# Nanobody mutations against a bacterial four helix bundle protein

Target, a bacterial four helix bundle protein: MRSHKDLVAWQAARASALAIHRHADRHWSPQRAAAFDQIRRASLSVQLNIAEGYASGVGARCRFHLRVAHGSAVETTELLEFLEDLGGAVIGMIPLSIKVQGLTYMLWKKSRR

Starting nanobody, numbered sequentially along the chain: EVQLVESGGGLVQAGGSLRLSCAASGSTSNLYVSRWYRQAPGKQRELVASIIGGRITAYVDSVKGRFTISRDNAENTLYLQMNSLKPEDTAVYYCWDRDFWNPNLGYWGQGTQVTVSS

In silico complex, binder last:
């Protein structure tokens, strides 16, 4: 069955979001609470907007959602780097988050055709 | 096709304040992550502060509480408010912005000199 779940970009975004959410659940602290809240929302937003873009079909609505997905992927990487600077031990999640940025860009570029 | 121009640098006494500006022109609608860097004589360029989407800020420890990064969307201008300046803040300050889509496409300003005398 074809669905957004066949998209490499969606699969990567979901894997990134799951890793981030599990990390935030294990490592919550008052000092990191605001950053964790932001990164949970950003990482989840990537996969949700890929799914919404796929469901919208070819057109402006699809491109809008894929742009939002990409912006959320950029935010996710920046927040991971911030958390790493705080000693959050998240450096291992950064490469996948960068890959998600590239994959959301590729989807958006394809959607312009 | 984005051009960044810094201004506001100069000579200031320790304990004083300066506000740096970075005016962006060209195809600025794609800019999303903005940063200030600095390079002291004989040292590598280092990150000072960043702002994501005009709202999420981060600072290196040496400037926290003294420096404030902000962005004026109406003027396409990035700011760095620098208070309680120390001689250690003496450096050329550079603004940097990256393209929203292409992480390898970053734009640098020319730099503005900040000199803090004791």
């Amino acid at each position: 069955m074809r669905s957004h779940k066949d998209l490499v970009a969606w699969q990567a975004a979901r894997a990134s979001a799951l890793a981030i959410h599990r990390h935030a659940d294990r490592h919550w602290s008052p000092q990191r609470a605001a950053a964790f809240d932001q990164i949970r929302r950003a990482s989840l937003s990537v996969q949700l907007n890929i799914a919404e873009g796929y469901a919208s079909g070819v057109g402006a609505r699809c491109r809008f959602h894929l742009r939002v997905a990409h912006g959320s992927a950029v935010e996710t990487t920046e927040l991971l780097e911030f958390l790493e600077d705080l000693g959050g031990a998240v450096i291992g999640m950064i490469p996948l988050s960068i890959k998600v940025q590239g994959l959301t860009y590729m989807l958006w570029k394809k959607s312009r055709r | 096709e984005v051009q960044l121009v810094e201004s506001g640098g100069g000579l200031v006494q320790a304990g004083g304040s300066l506000r740096l500006s970075c005016a962006a022109s060209g195809s600025t609608s794609n800019l999303y992550v903005s940063r200030w860097y600095r390079q002291a004589p004989g040292k590598q360029r280092e990150l000072v502060a960043s702002i994501i989407g005009g709202r999420i800020t981060a600072y290196v420890d040496s400037v926290k509480g003294r420096f404030t990064i902000s962005r004026d969307n109406a003027e396409n201008t990035l700011y760095l408010q620098m208070n309680s300046l120390k001689p250690e803040d003496t450096a050329v300050y550079y603004c940097w912005d990256r393209d929203f889509w292409n992480p390898n496409l970053g734009y640098w300003g020319q730099g503005t000199q900040v000199t803090v005398s004791s």

All structures and binding changes here were computed rather than measured, and reflect how favorably a model judged each variant's interface.

## Step 1: N30D and F100V

With N30D and F100V, the nanobody was predicted to bind worse than the starting design, which remained the running best. In CDR1, Asn30 had only grazed the target's Arg67. In CDR3, Phe100 had rested against the target's Arg67, His70 and Gly71, with a backbone hydrogen bond to His70. The variant could not be placed reliably. Valine may be too short to cover that surface, though the two mutations were not separated.

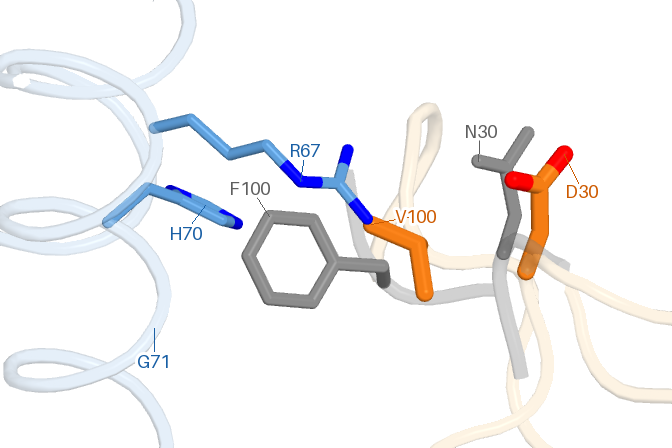
F100V and N30D, overlaid on the earlier pose near Arg67, His70 and Gly71, with old side chains gray, new ones orange and target residues blue. Each close-up shows one of several predicted models, with close polar atoms joined by dashes; a bond that most other predictions lack is treated as absent in the text.

## Step 2: R55F and W101F

Predicted binding worsened with R55F and W101F, and both were dropped. Arg55 in CDR2 had formed a salt bridge with the target's Glu75, while Trp101 in CDR3 had lain against the target's Arg67, His70, Tyr105 and Trp108. No dependable pose emerged. Phenylalanine offers no polar partner for a carboxylate and has less ring surface than tryptophan, so either mutation could have contributed.

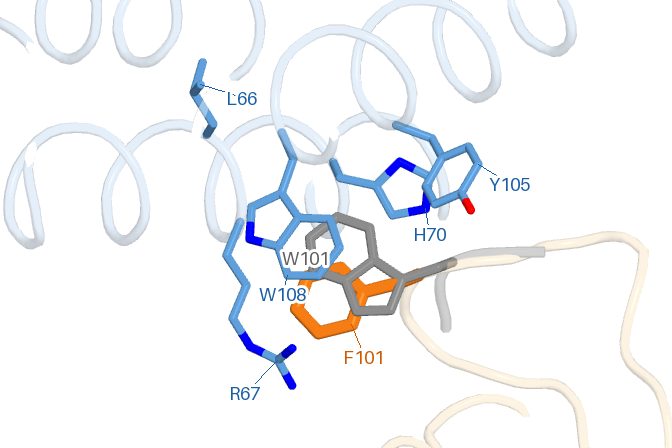
W101F, overlaid on the earlier pose beside the target's Leu66, Arg67, His70, Tyr105 and Trp108.

## Step 3: N30Y and I52T

The N30Y and I52T variant was predicted to bind worse and was set aside. Asn30 had made little contact with the target's Arg67, whereas Ile52 in CDR2 had packed against the target's Glu78. The new arrangement was uncertain. Glutamate's carbon stem can support nonpolar packing, some of which a smaller, more polar threonine may have given up.

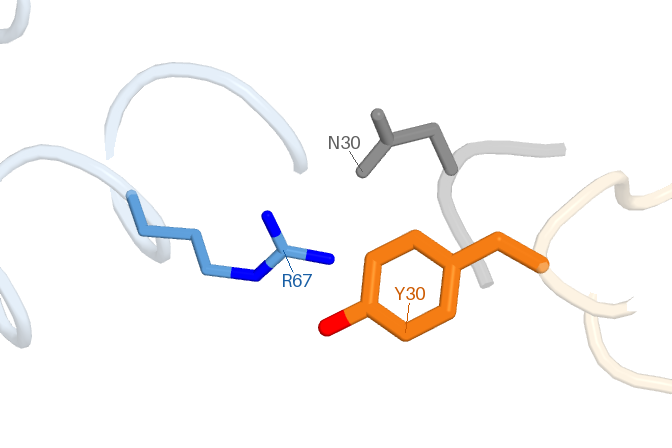
N30Y, overlaid on the earlier pose near the target's Arg67.

## Step 4: N30S and W101F

Pairing N30S with W101F also gave worse predicted binding, leaving the running best unchanged. The model found no trustworthy placement. Asn30 had little contact to lose, so shrinking Trp101 against the target's Arg67, His70, Tyr105 and Trp108 seemed the likelier cause.

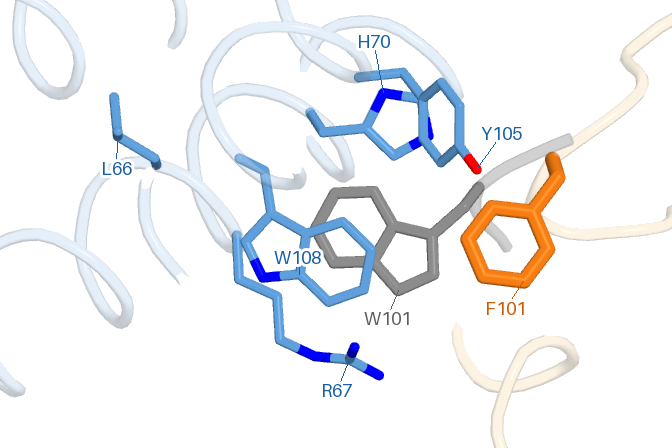
W101F beside the target's Leu66, Arg67, His70, Tyr105 and Trp108.

## Step 5: I56A

On its own, I56A was predicted to bind worse, so Ile56 stayed. This CDR2 residue had only brushed the target's Gln38 and Leu79, yet the alanine variant had no reliable pose. Such light contacts did not readily explain the loss; the branched side chain may also have supported the loop's shape.

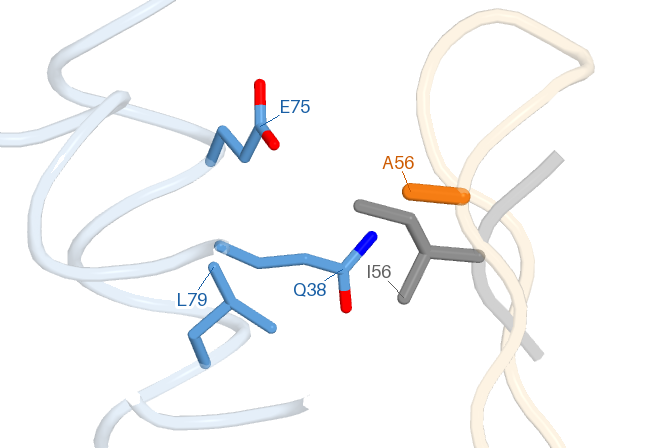
I56A near the target's Gln38, Glu75 and Leu79.

## Step 6: R55E and W101F

R55E together with W101F made predicted binding worse and was not kept. The binding geometry was left unresolved. Replacing Arg55 put a negative charge where the salt bridge to the target's Glu75 had been, which would be expected to repel. W101F again reduced the ring that had met the target's Tyr105 and Trp108, but its own cost was never isolated.

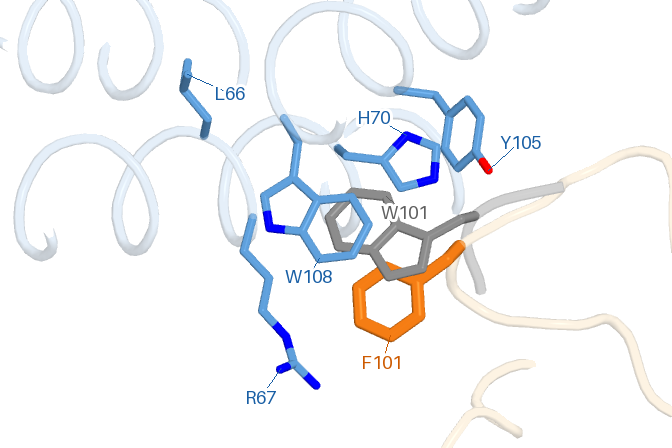
W101F with the target's Leu66, Arg67, His70, Tyr105 and Trp108.

## Step 7: N30E and A58L

With N30E and A58L, the nanobody was predicted to bind far better and became the running best. Where Asn30 had scarcely reached the target's Arg67, Glu30 formed a salt bridge with it. In CDR2, Ala58 had packed against the target's Phe82, and Leu58 extended that contact to the target's Leu79.

Both changes made chemical sense: a long acidic side chain met a basic one, and a larger hydrocarbon covered more of a hydrophobic patch. Their shares of the gain could not be separated. Aspartate at position 30 had come with F100V, so its shorter reach was not tested cleanly.

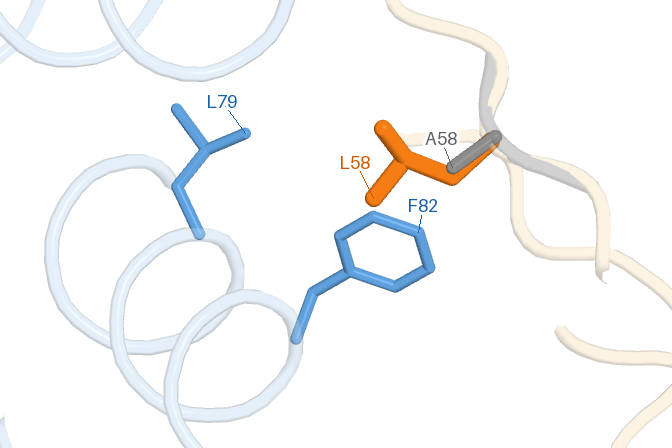
A58L beside the target's Leu79 and Phe82, with the old binder overlaid on the new pose.

## Step 8: F100H and P103S

F100H and P103S were predicted to make binding far worse than in the running best, and were discarded. Phe100 had still covered the target's Arg67, His70 and Gly71, while Pro103 in CDR3 had lightly touched the target's Gln101. No convincing complex was obtained. Histidine's polar ring may have suited that surface poorly, and losing proline may have loosened the loop.

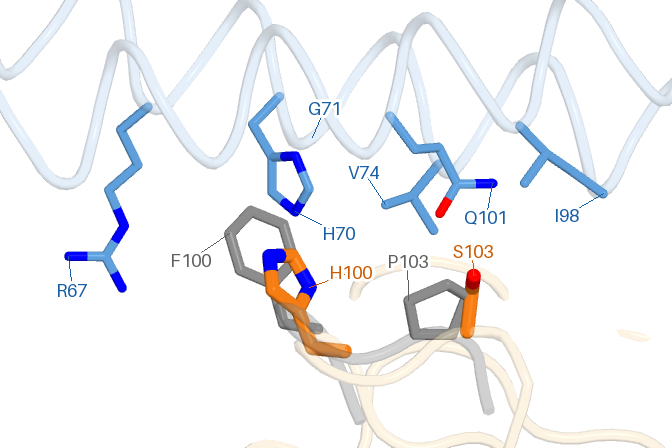
F100H and P103S near the target's Arg67, His70, Gly71, Val74, Ile98 and Gln101.

## Step 9: Y32K and Y59A

Predicted binding became far worse with Y32K and Y59A, so neither was carried forward. In the running best, Tyr32 in CDR1 packed against the target's Gly71 and Val74 and hydrogen-bonded to its Glu75. Tyr59 in CDR2 only skimmed the target's Phe82. Neither replacement held a consistent contact. Losing Tyr32 probably mattered more, since lysine, despite its charge, replaced neither the ring's packing nor the bond to Glu75.

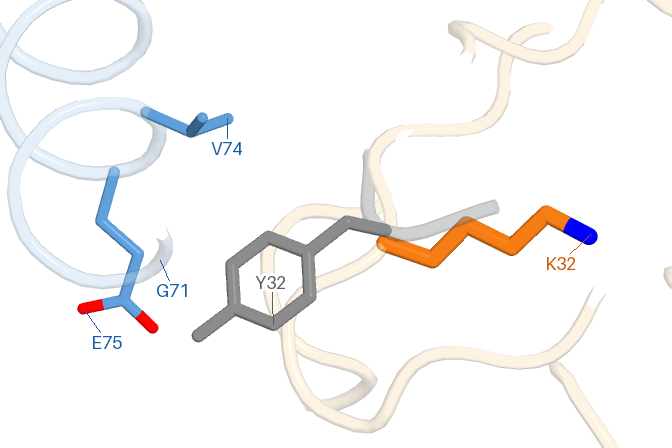
Y32K beside the target's Gly71, Val74 and Glu75.

## Step 10: L58S and Y59T

The variant carrying L58S and Y59T was predicted to bind far worse and was dropped. Ser58 still met the target's Phe82 but lost leucine's contact with Leu79, and Thr59 made no lasting contact. The binder's Arg98 gained packing against the target's Val74, evidently without compensating. The result fitted a need for hydrophobic bulk at position 58, although Tyr59 had changed too.

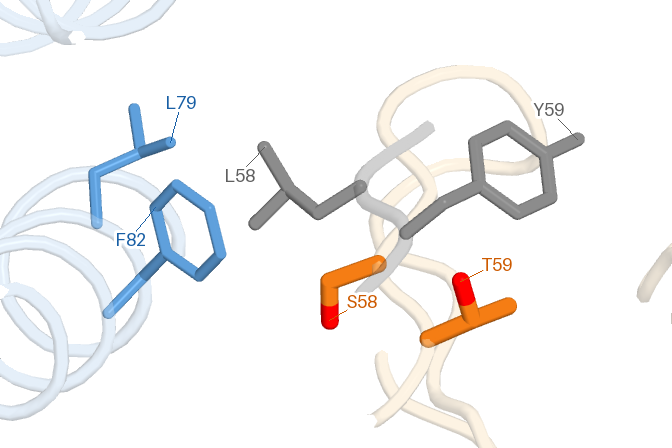
L58S and Y59T near the target's Leu79 and Phe82.

## Step 11: Y32I and R98P

Combining Y32I with R98P gave far worse predicted binding, and the running best stood. The variant's position on the target was uncertain. Isoleucine lacks the hydroxyl and flat ring with which Tyr32 had engaged the target's Gly71, Val74 and Glu75. Arg98 in CDR3 had only grazed the target's Glu78 in this background, but proline could have distorted the loop's backbone.

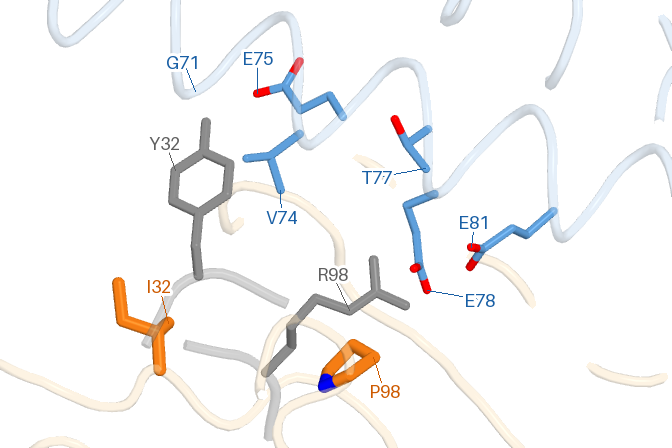
R98P and Y32I, overlaid on the earlier pose near the target's Gly71, Val74, Glu75, Thr77, Glu78 and Glu81.

## Step 12: Y32W and W101V

Y32W with W101V was predicted to bind far worse and was not retained. No credible pose resulted. Tryptophan at position 32 stayed aromatic but may have been too bulky to reproduce tyrosine's fit and its bond to the target's Glu75. Valine at position 101 removed the broad ring that had spanned the target's Arg67, His70, Tyr105 and Trp108.

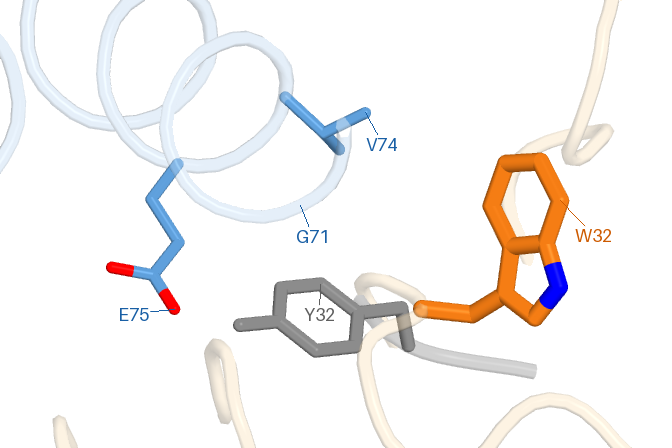
Y32W beside the target's Gly71, Val74 and Glu75.

## Step 13: I56N and R98F

After I56N and R98F, predicted binding was far worse, and both were abandoned. In the running best, Ile56 packed against the target's Gln38 and Glu75, while Arg98 lay at the edge of its Glu78. The variant could not be positioned with confidence. Asparagine may have weakened the nonpolar packing, consistent with I56A, and phenylalanine removed a positive charge near an acidic residue.

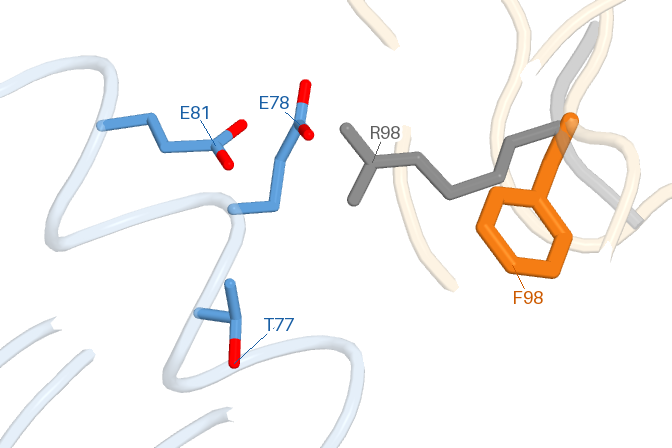
R98F, overlaid on the earlier pose near the target's Thr77, Glu78 and Glu81.

## Step 14: R35H and F100M

The R35H and F100M variant was predicted to bind better and took over as the running best. Arg35 in CDR1 had formed salt bridges with the target's Glu78 and Glu81; His35 instead hydrogen-bonded to Glu78. Met100 kept the packing against the target's Arg67 and His70 and the backbone bond to His70, but lost the contact with Gly71. The binder's Arg98 gained packing against the target's Val74.

These contacts did not clearly explain the gain, and neither mutation could be credited alone. They did suggest that the salt bridges were dispensable, and that a long, flexible, nonpolar side chain could replace the ring at position 100.

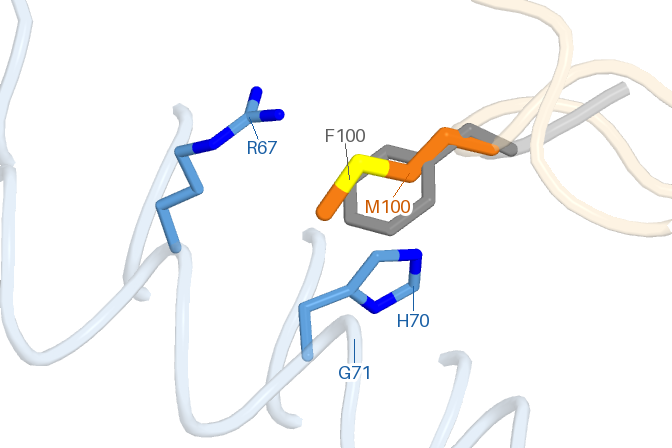
F100M beside the target's Arg67, His70 and Gly71.

## Step 15: V33L and L58A

V33L and L58A led to far worse predicted binding and were left behind. Val33 in CDR1 had packed against the target's Glu78, and Leu58 against its Leu79 and Phe82. The model gave no dependable placement. Returning to alanine presumably gave up the reach to Leu79, as serine had, while the longer leucine at position 33 may have crowded Glu78.

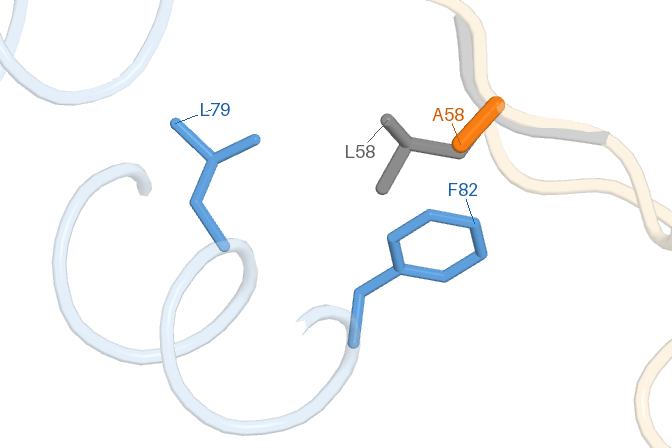
L58A, overlaid on the earlier pose near the target's Leu79 and Phe82.

## Step 16: G53R and R55K

With G53R and R55K, the nanobody was predicted to bind far worse, so the running best was kept. Gly53 in CDR2 had just touched the target's Glu75. Arg55 had formed a salt bridge with that glutamate but also sat near the target's like-charged Arg41. The new pose was unreliable. Arginine at position 53 may have crowded the loop, and lysine retained the positive charge that could be repelled by Arg41.

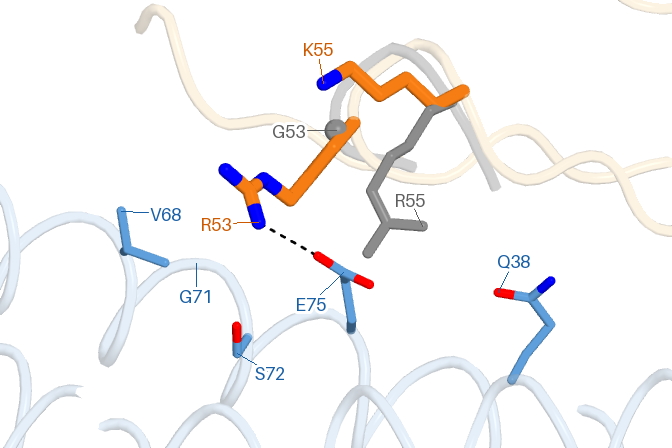
G53R and R55K near the target's Gln38, Val68, Gly71, Ser72 and Glu75.

## Step 17: R55H

R55H alone was predicted to bind better and became the running best. His55 replaced the salt bridge to the target's Glu75 with a hydrogen bond, and the close approach of like charges at the target's Arg41 disappeared. Histidine is mostly uncharged at neutral pH, so it plausibly satisfied the glutamate while avoiding repulsion. The phenylalanine, glutamate and lysine tried here earlier each lacked one of those properties, though all had come with a second mutation.

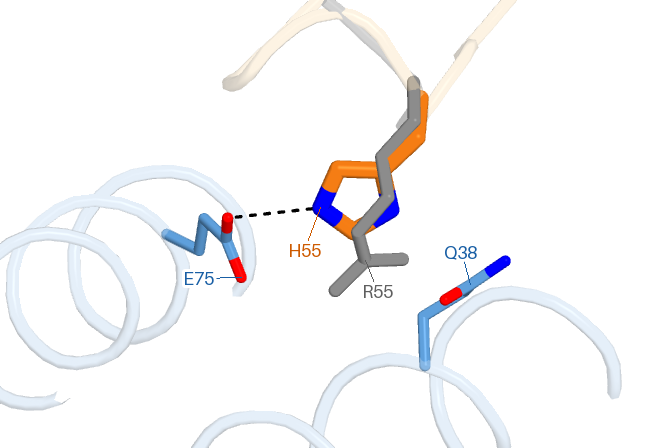
R55H beside the target's Gln38 and Glu75.

## Step 18: I52H and R98Y

Predicted binding was far worse with I52H and R98Y, and neither was adopted. Ile52 had packed against the target's Glu75 and Glu78, and Arg98 against its Val74. No reliable complex emerged. As with threonine, a polar residue at position 52 may have spoiled the packing, while tyrosine's rigid ring may not have fitted where arginine's flexible chain had lain.

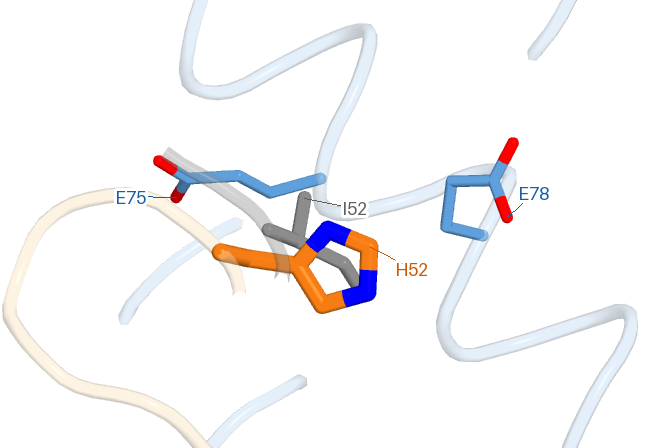
I52H, overlaid on the earlier pose near the target's Glu75 and Glu78.

## The resulting design

The best design overall came from step 17 and carried N30E, R35H, R55H, A58L and F100M. It was predicted to bind far better than the starting nanobody, with a confidently modelled interface.

Final sequence: EVQLVESGGGLVQAGGSLRLSCAASGSTSELYVSHWYRQAPGKQRELVASIIGGHITLYVDSVKGRFTISRDNAENTLYLQMNSLKPEDTAVYYCWDRDMWNPNLGYWGQGTQVTVSS

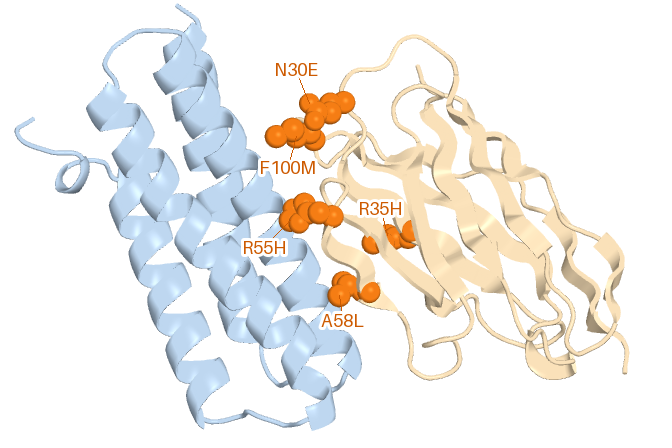
The final complex, with the target pale blue, the binder pale orange and side chains that differ from the start shown as orange spheres.

## What this target wants from a binder

The predictions favored broad packing on the target's helices, supported by well-placed polar contacts. Around the target's Arg67 and His70, they favored an acidic Glu30 for the salt bridge, a long nonpolar Met100 with its backbone hydrogen bond, and a large aromatic Trp101 reaching on to Tyr105 and Trp108. The target's hydrophobic Leu79 and Phe82 suited the binder's Leu58, flanked by Ile56 and the framework's Leu47.

Around the target's Glu75 and Glu78, the preferred design used hydrogen bonds from Tyr32, His35 and His55, with aliphatic packing from Val33 and Ile52. The binder's Tyr32 and Arg98 also covered the target's Val74. An acidic target residue did not necessarily call for a positive partner, particularly with the target's Arg41 nearby.

The predictions argued against shrinking the binder's positions 56, 58 or 101, making 52 polar, adding bulk at 53, placing a charge at 55, or replacing Tyr32 or Arg98. Only I56A and R55H were tried alone, so the other preferences remain inferences from paired mutations.